# A helical minibinder on a plant mitochondrial glycoprotein

The starting design is a 77-residue minibinder whose first helix lies across the strands of its target, a mitochondrial glycoprotein from Caryophyllales. All structures and binding outcomes here are computed predictions, not laboratory measurements.

Target sequence: MRNVRAMQTILKNREAAKAKAFDLLKILQSEITHELSSPCFQNYRAGSPGDFTVEWDTPNSNDVVLRKKCDTGEDVAVSALLGPPDYARDGTYPRGVLMKVCIKKPGLSSLLHFKCEVTNAGHSGPEFNIHSADYLRSTSSTGPKNYKAPLFSELDSDLQDAFRDYLHTKGIGESLMNFLLVHMHKKEENQYVNWLQKLQGMLSQGD

Starting design: FSDNMTAEEWLFALEEGVEFAKILAILQGVPKASGYINELYRYIRIDVKRFDLTEDEYEQVEELAETLEQIKEKWGN

In silico complex, binder last:
């Protein structure tokens, strides 16, 4: 009977389409389970924010903002972002943490501003690089500058070391760096899992 | 923010301005940062009209406006 064959073909095609969709959902669930049960960053050194408090960390944003008030009266803010992947680095984290460190000294209207990066150098611990050191006027972040600060790498090496030491005295040390490396990668992992779960929910609708 | 900026350059500057507004609010408090924050709102509401932004770019601008509201609420006295 031709109607029976046509109906069998239609049902077979629907069954094949269902099987393909189920395979995608099954693969999505397997990926979600893998990411939740086997965090790739558990073997890294644990760190601590120390005296820094987390002032901004929302699940739908890429940034984290930390604050510390030093005993000497300075107020320190750190804005952290996960940088792009760099597969040439010899570390267990594929991405560095981009940091902006601002320091307000009592009685001054300008802020010290440092653009920095933290990378995991594997067994050596975190590697810290300063890309720029400058000052900003507190009333204008884009105000006119008569003098453009030199590239940090072109500064005298003793001055570069002094800036690194200065930041270390303000709490920008290995423990904070390890904390940010772990925290920012876990934050990205959670956002990835949320994205997978959203896709799974959308693909399940209408079945 | 100059008259010669592209939409992309303008949006990057706005994003950097909102990031700095968090730092200002934290280090100096929202009352002292209010002029800077209000200038960012002016860019979002008025200066944005100079550009023919894509739908994705308008969504980014709206997210930045929401972030400014959160800054004021979180660190406002």

On binder helix 1, Phe20, Ile23, Ile26 and Leu27 rest on the strands, while Glu16, Glu19 and Lys22 pair with target charges. Tyr36 of helix 2 meets target Ser141, and Thr67, Gln70 and Trp75 of helix 3 gather around target Trp56. Each round makes a substitution in the working design, the best so far, and is judged against it.

## Helix 1 against the strands

Problem 1. What happens with K22M, which puts methionine in place of a lysine on helix 1?

Solution. The predicted effect is neutral, so Lys22 stays. The lysine lies against target Trp56 and Val65 and forms a salt bridge with target Asp63. Methionine keeps the packing without the bridge, and binder Trp75 loses touch with target Trp56. A long, flexible chain appears to be enough here, even without a charge.

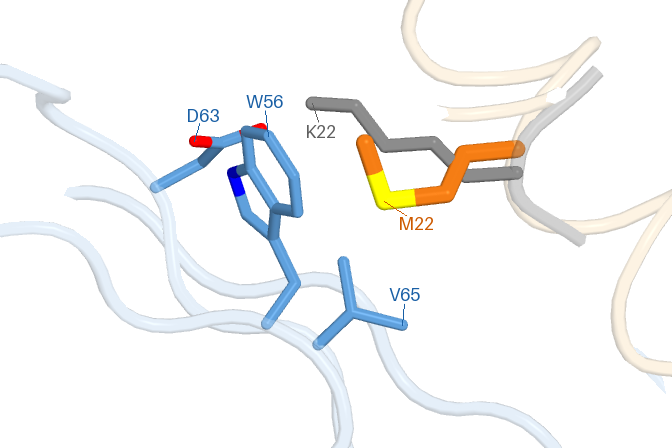
K22M is shown with target Trp56, Asp63 and Val65, the old side chain in gray, the new one in orange and the target's residues in blue. Throughout, dashed lines are the polar contacts of just the one model drawn; the description keeps to bonds found in a majority of the models.

Problem 2. How does L27K, a change from leucine to lysine farther along helix 1, fare?

Solution. The modelled interaction gets far weaker, and Leu27 is retained. The leucine nestles among target Asp75, Ala77, Cys102, Lys104 and Leu111. The lysine variant cannot be placed reliably on the target, so its contacts are unknown. Burying a charge in this largely nonpolar patch, near target Lys104, is probably too costly.

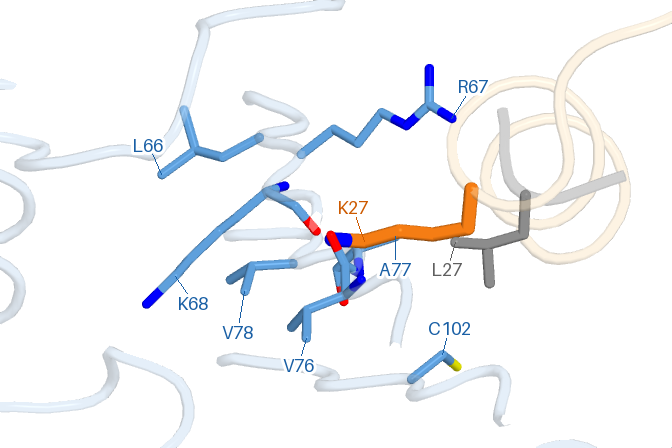
L27K is overlaid on the earlier design's pose, with target residues including Arg67, Val76, Ala77 and Cys102.

Problem 3. What follows from K22E, which reverses a charge on helix 1?

Solution. The predicted effect is strongly negative, and the substitution is dropped. Binder Lys22 pairs with target Asp63, but no dependable arrangement emerges for the glutamate variant. Since methionine gives up that salt bridge at no evident cost, the likelier trouble is repulsion between the two acidic side chains.

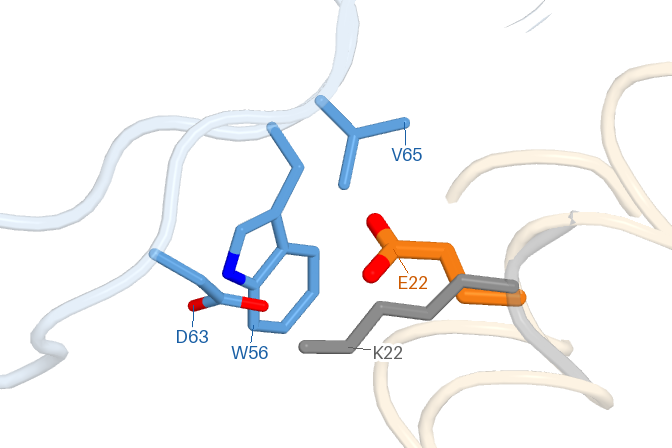
K22E is overlaid on the earlier design's pose, with target Trp56, Asp63 and Val65.

## Helix 2 and the flanks of helix 1

Problem 4. Y36S trades a tyrosine on helix 2 for serine. What is the result?

Solution. The modelled interaction weakens, so Tyr36 remains. Its contact with target Ser141 gives way to a hydrogen bond from serine to the backbone of target Thr139. Binder Ile23 also loses target Ala77, and binder Leu27 loses target Lys104. The new bond apparently does not repay the lost packing.

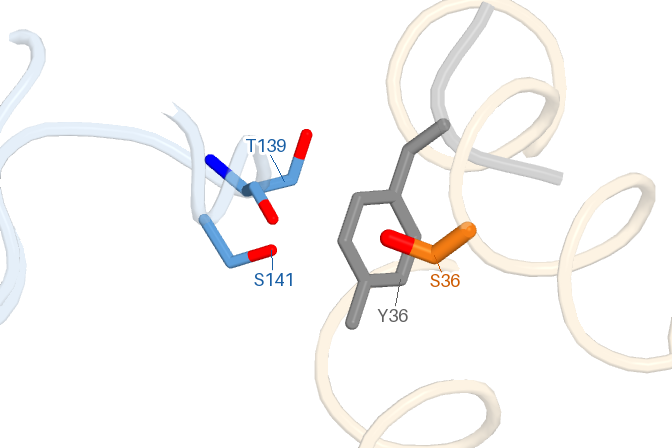
Y36S is shown beside target Thr139 and Ser141.

Problem 5. What does E15K, a charge reversal earlier in helix 1, do?

Solution. The predicted effect is positive, and E15K enters the working design. Neither the glutamate nor the lysine holds a steady contact with the target, so contacts do not explain the gain. One possibility is a better long-range match to acidic target residues such as Asp63.

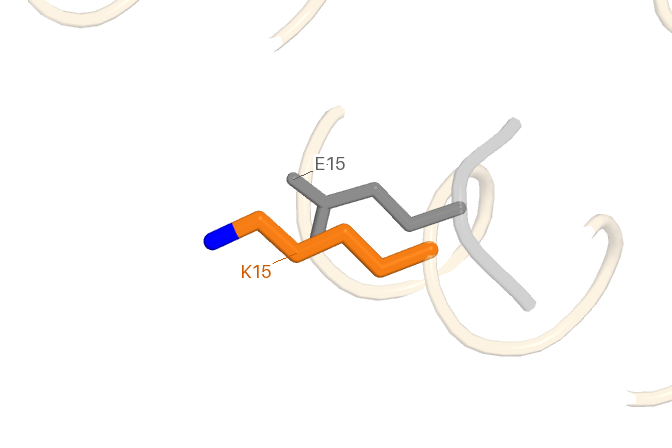
E15K is shown with no target residue close enough to be drawn.

Problem 6. How does the design respond to Q28F, which replaces a helix 1 glutamine with phenylalanine?

Solution. The modelled interaction is about as strong as before, and Gln28 stays. Glutamine touches target Lys104 and hydrogen-bonds to the backbone of target Ser109. The ring cannot make that bond, but spreads over target Lys104, Ser109, Leu111 and Thr139. Meanwhile binder Glu19 shifts from target Asp63 to a salt bridge with target Lys100, and binder Leu27 loses target Cys102. Gains and losses seem to cancel.

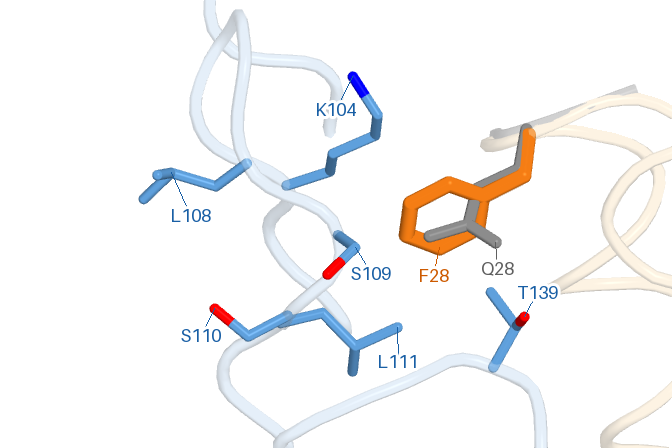
Q28F is shown with target residues including Lys104, Ser109, Leu111 and Thr139.

Problem 7. Y36F removes the hydroxyl from the helix 2 tyrosine. What comes of it?

Solution. This round has a negative predicted effect and is set aside. In the working design Tyr36 only grazes target Ser141, whereas phenylalanine settles against it. Binder Glu19 again leaves target Asp63 to pair with target Lys100. These contacts do not account for the loss, though the result suggests that the hydroxyl matters.

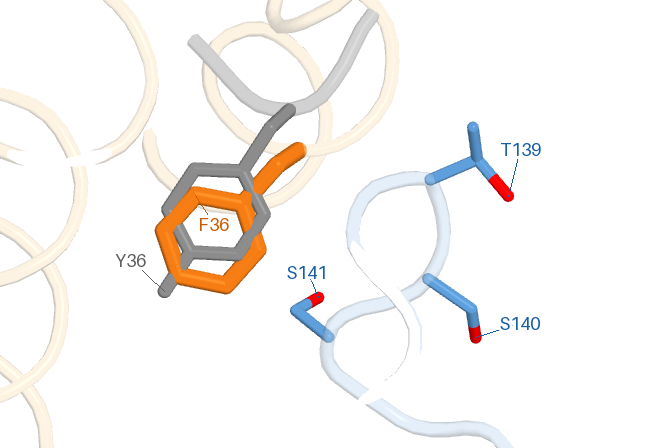
Y36F is shown beside target Thr139, Ser140 and Ser141.

Problem 8. What about Y36T, which puts a small, branched threonine at the same position?

Solution. The modelled interaction gets weaker, and tyrosine is kept. A glancing contact with target Ser141 becomes one with target Ser138. Binder Glu19 moves from target Asp63 to Lys100, while binder Ile23 and Leu27 lose target Ala77 and Cys102, respectively. With serine, phenylalanine and threonine all falling short, ring and hydroxyl may be needed together, perhaps to support the binder's own shape.

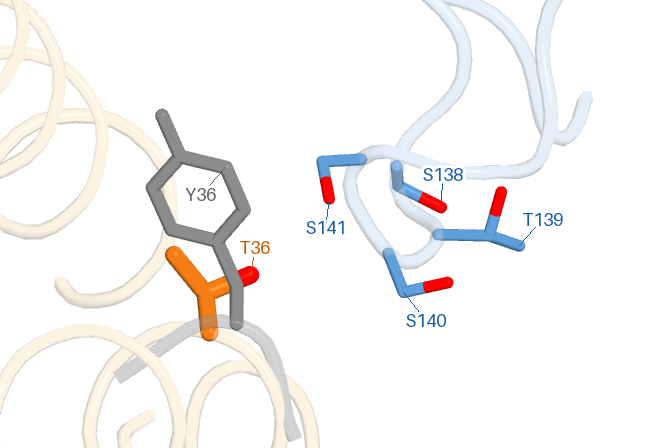
Y36T is shown with target Ser138, Thr139, Ser140 and Ser141.

Problem 9. What is the effect of K22I, from lysine to isoleucine on helix 1?

Solution. The predicted effect is negative, leaving Lys22 in place. Isoleucine still meets target Trp56 and Val65 but cannot pair with target Asp63, and binder Glu19 gains a salt bridge to target Lys100. Methionine is tolerated without the charge, so the shorter, stiffer, branched shape of isoleucine is the more plausible cause.

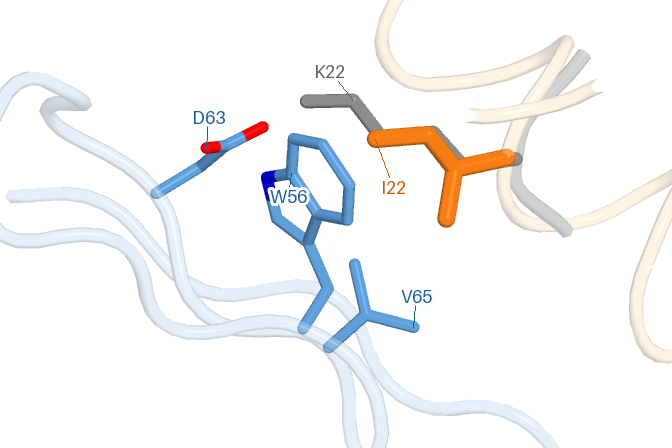
K22I is shown with target Trp56, Asp63 and Val65.

## Helix 3 and the face of helix 1

Problem 10. T67Q exchanges a threonine on helix 3 for glutamine. How does it fare?

Solution. The modelled interaction gets stronger, and T67Q joins E15K in the working design. Both side chains lean on target Trp56, so no new partner explains the gain. The longer glutamine may cover the indole ring better, and it generally suits a helix better than threonine does.

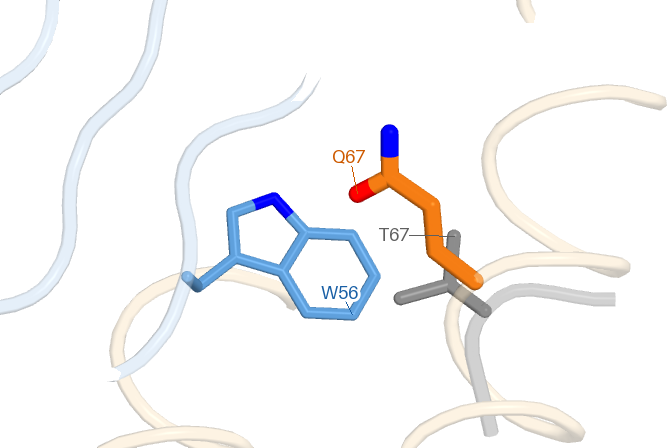
T67Q is shown beside target Trp56.

Problem 11. What happens when I26L swaps a helix 1 isoleucine for its isomer leucine?

Solution. A weaker modelled interaction results, so Ile26 stays. Either residue rests on target Glu55 and Arg67. Binder Glu19 gains packing with target Ser79 and a salt bridge with target Lys100, and escapes the like charge of target Asp63. None of that explains a loss. Leucine branches farther from the backbone and may fit this spot less well.

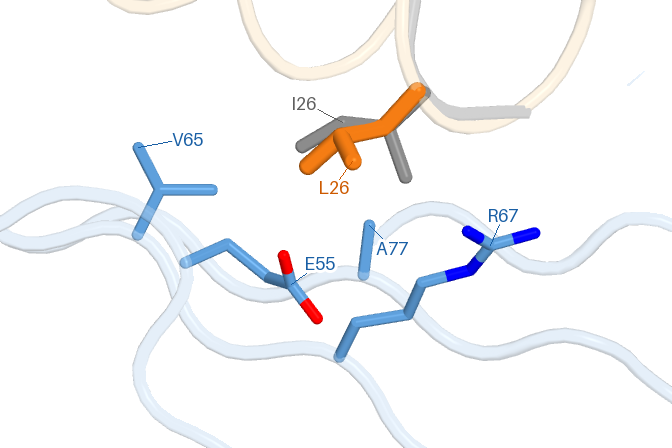
I26L is shown with target Glu55, Val65, Arg67 and Ala77.

Problem 12. E19S turns a helix 1 glutamate into serine. What is the outcome?

Solution. The predicted effect is positive, and E19S is carried forward. Binder Glu19 hydrogen-bonds to target Ser79 but presses its negative charge against target Asp63. Serine hydrogen-bonds to both, probably turning a repulsion into an attraction. Binder Lys15 now touches and hydrogen-bonds to target Asn62, and binder Phe20 reaches target His113, suggesting a more closely seated helix.

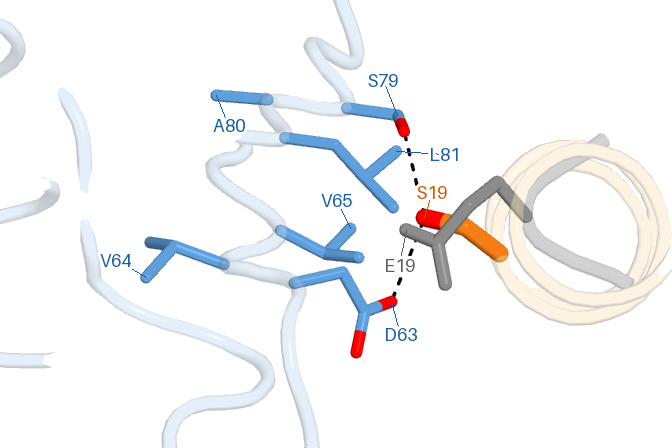
E19S is shown with target residues including Asp63, Val65, Ser79 and Leu81.

Problem 13. What does D56P, from aspartate to proline on binder helix 3, change?

Solution. The modelled interaction holds level, and the binder keeps Asp56. Neither residue has a lasting target contact, although the backbone of binder Lys32 loses its hydrogen bond to target Thr139. Proline often disrupts helices, but this position appears to accommodate it.

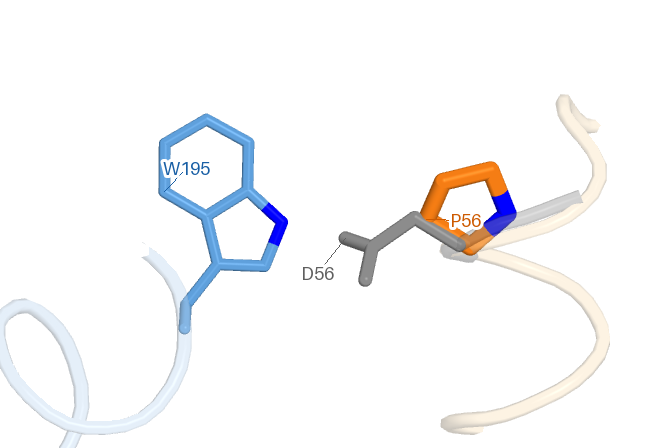
D56P is shown with target Trp195.

Problem 14. How does L27F, from leucine to phenylalanine on helix 1, compare?

Solution. The predicted effect is neutral, so Leu27 remains. The ring keeps the leucine's partners and adds target Val76, while binder Glu16 reaches target Leu81. In exchange, binder Gln28 loses its hold on target Ser109 and Leu111, and binder Lys32 its bond to target Thr139. The patch seems to accept a larger nonpolar group at some cost nearby.

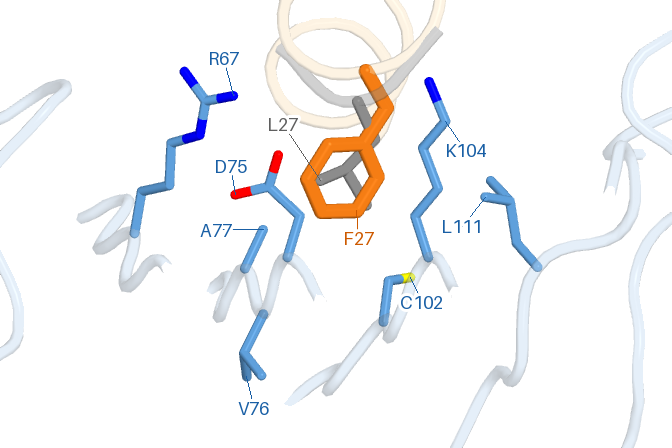
L27F is shown with target residues including Asp75, Val76, Ala77, Cys102, Lys104 and Leu111.

Problem 15. I26V shortens a helix 1 isoleucine to valine. What follows?

Solution. The modelled interaction is essentially unchanged, and the working design stands. Valine preserves the contacts with target Glu55 and Arg67. Binder Glu16 gains target Leu81, and binder Lys32 loses its bond to target Thr139. Because valine is tolerated while leucine does worse, branching next to the backbone may matter more here than size.

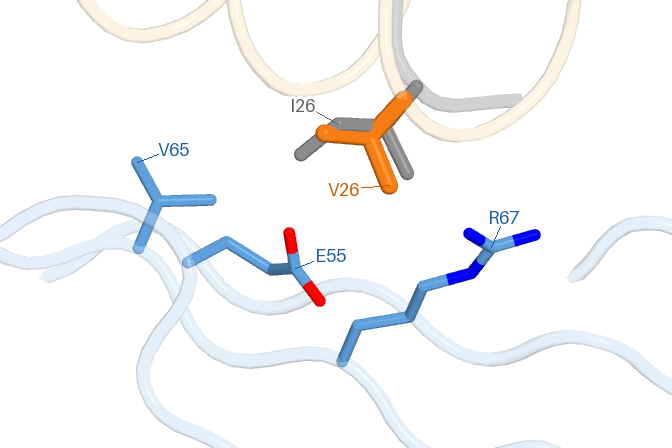
I26V is shown with target Glu55, Val65 and Arg67.

## The whole interface

The best design overall carries E15K+E19S+T67Q. Its interface is predicted with confidence, and its modelled interaction is far stronger than that of the starting design.

Final design: FSDNMTAEEWLFALKEGVSFAKILAILQGVPKASGYINELYRYIRIDVKRFDLTEDEYEQVEELAEQLEQIKEKWGN

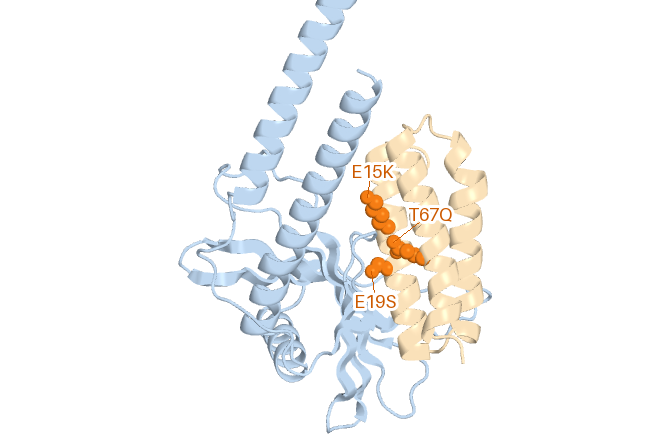
The final complex is shown with the target in pale blue, the binder in pale orange and the side chains that differ from the start as orange spheres.

Against this target, the predictions favor a nonpolar helix face laid over the strands. Binder Phe20, Ile23 and Leu27 surround target Cys102, and binder Phe12 meets target Leu98, though of these only Leu27 is varied. Position 27 takes leucine or phenylalanine, and position 26 isoleucine or valine. Near target Asp63, the predictions favor a small, neutral hydrogen-bonding serine at binder position 19, a long, unbranched lysine or methionine at 22, and lysine over glutamate at 15. On helix 3 they prefer Gln67, which joins binder Gln70 and Trp75 around target Trp56, and on helix 2 they prefer Tyr36 to every replacement tried.

The predictions argue against acidic side chains near target Asp63, and against lysine at binder position 27, isoleucine at 22 and leucine at 26. Extra aromatic packing at 27 or 28, which comes with the loss of hydrogen bonds, brings no expected gain.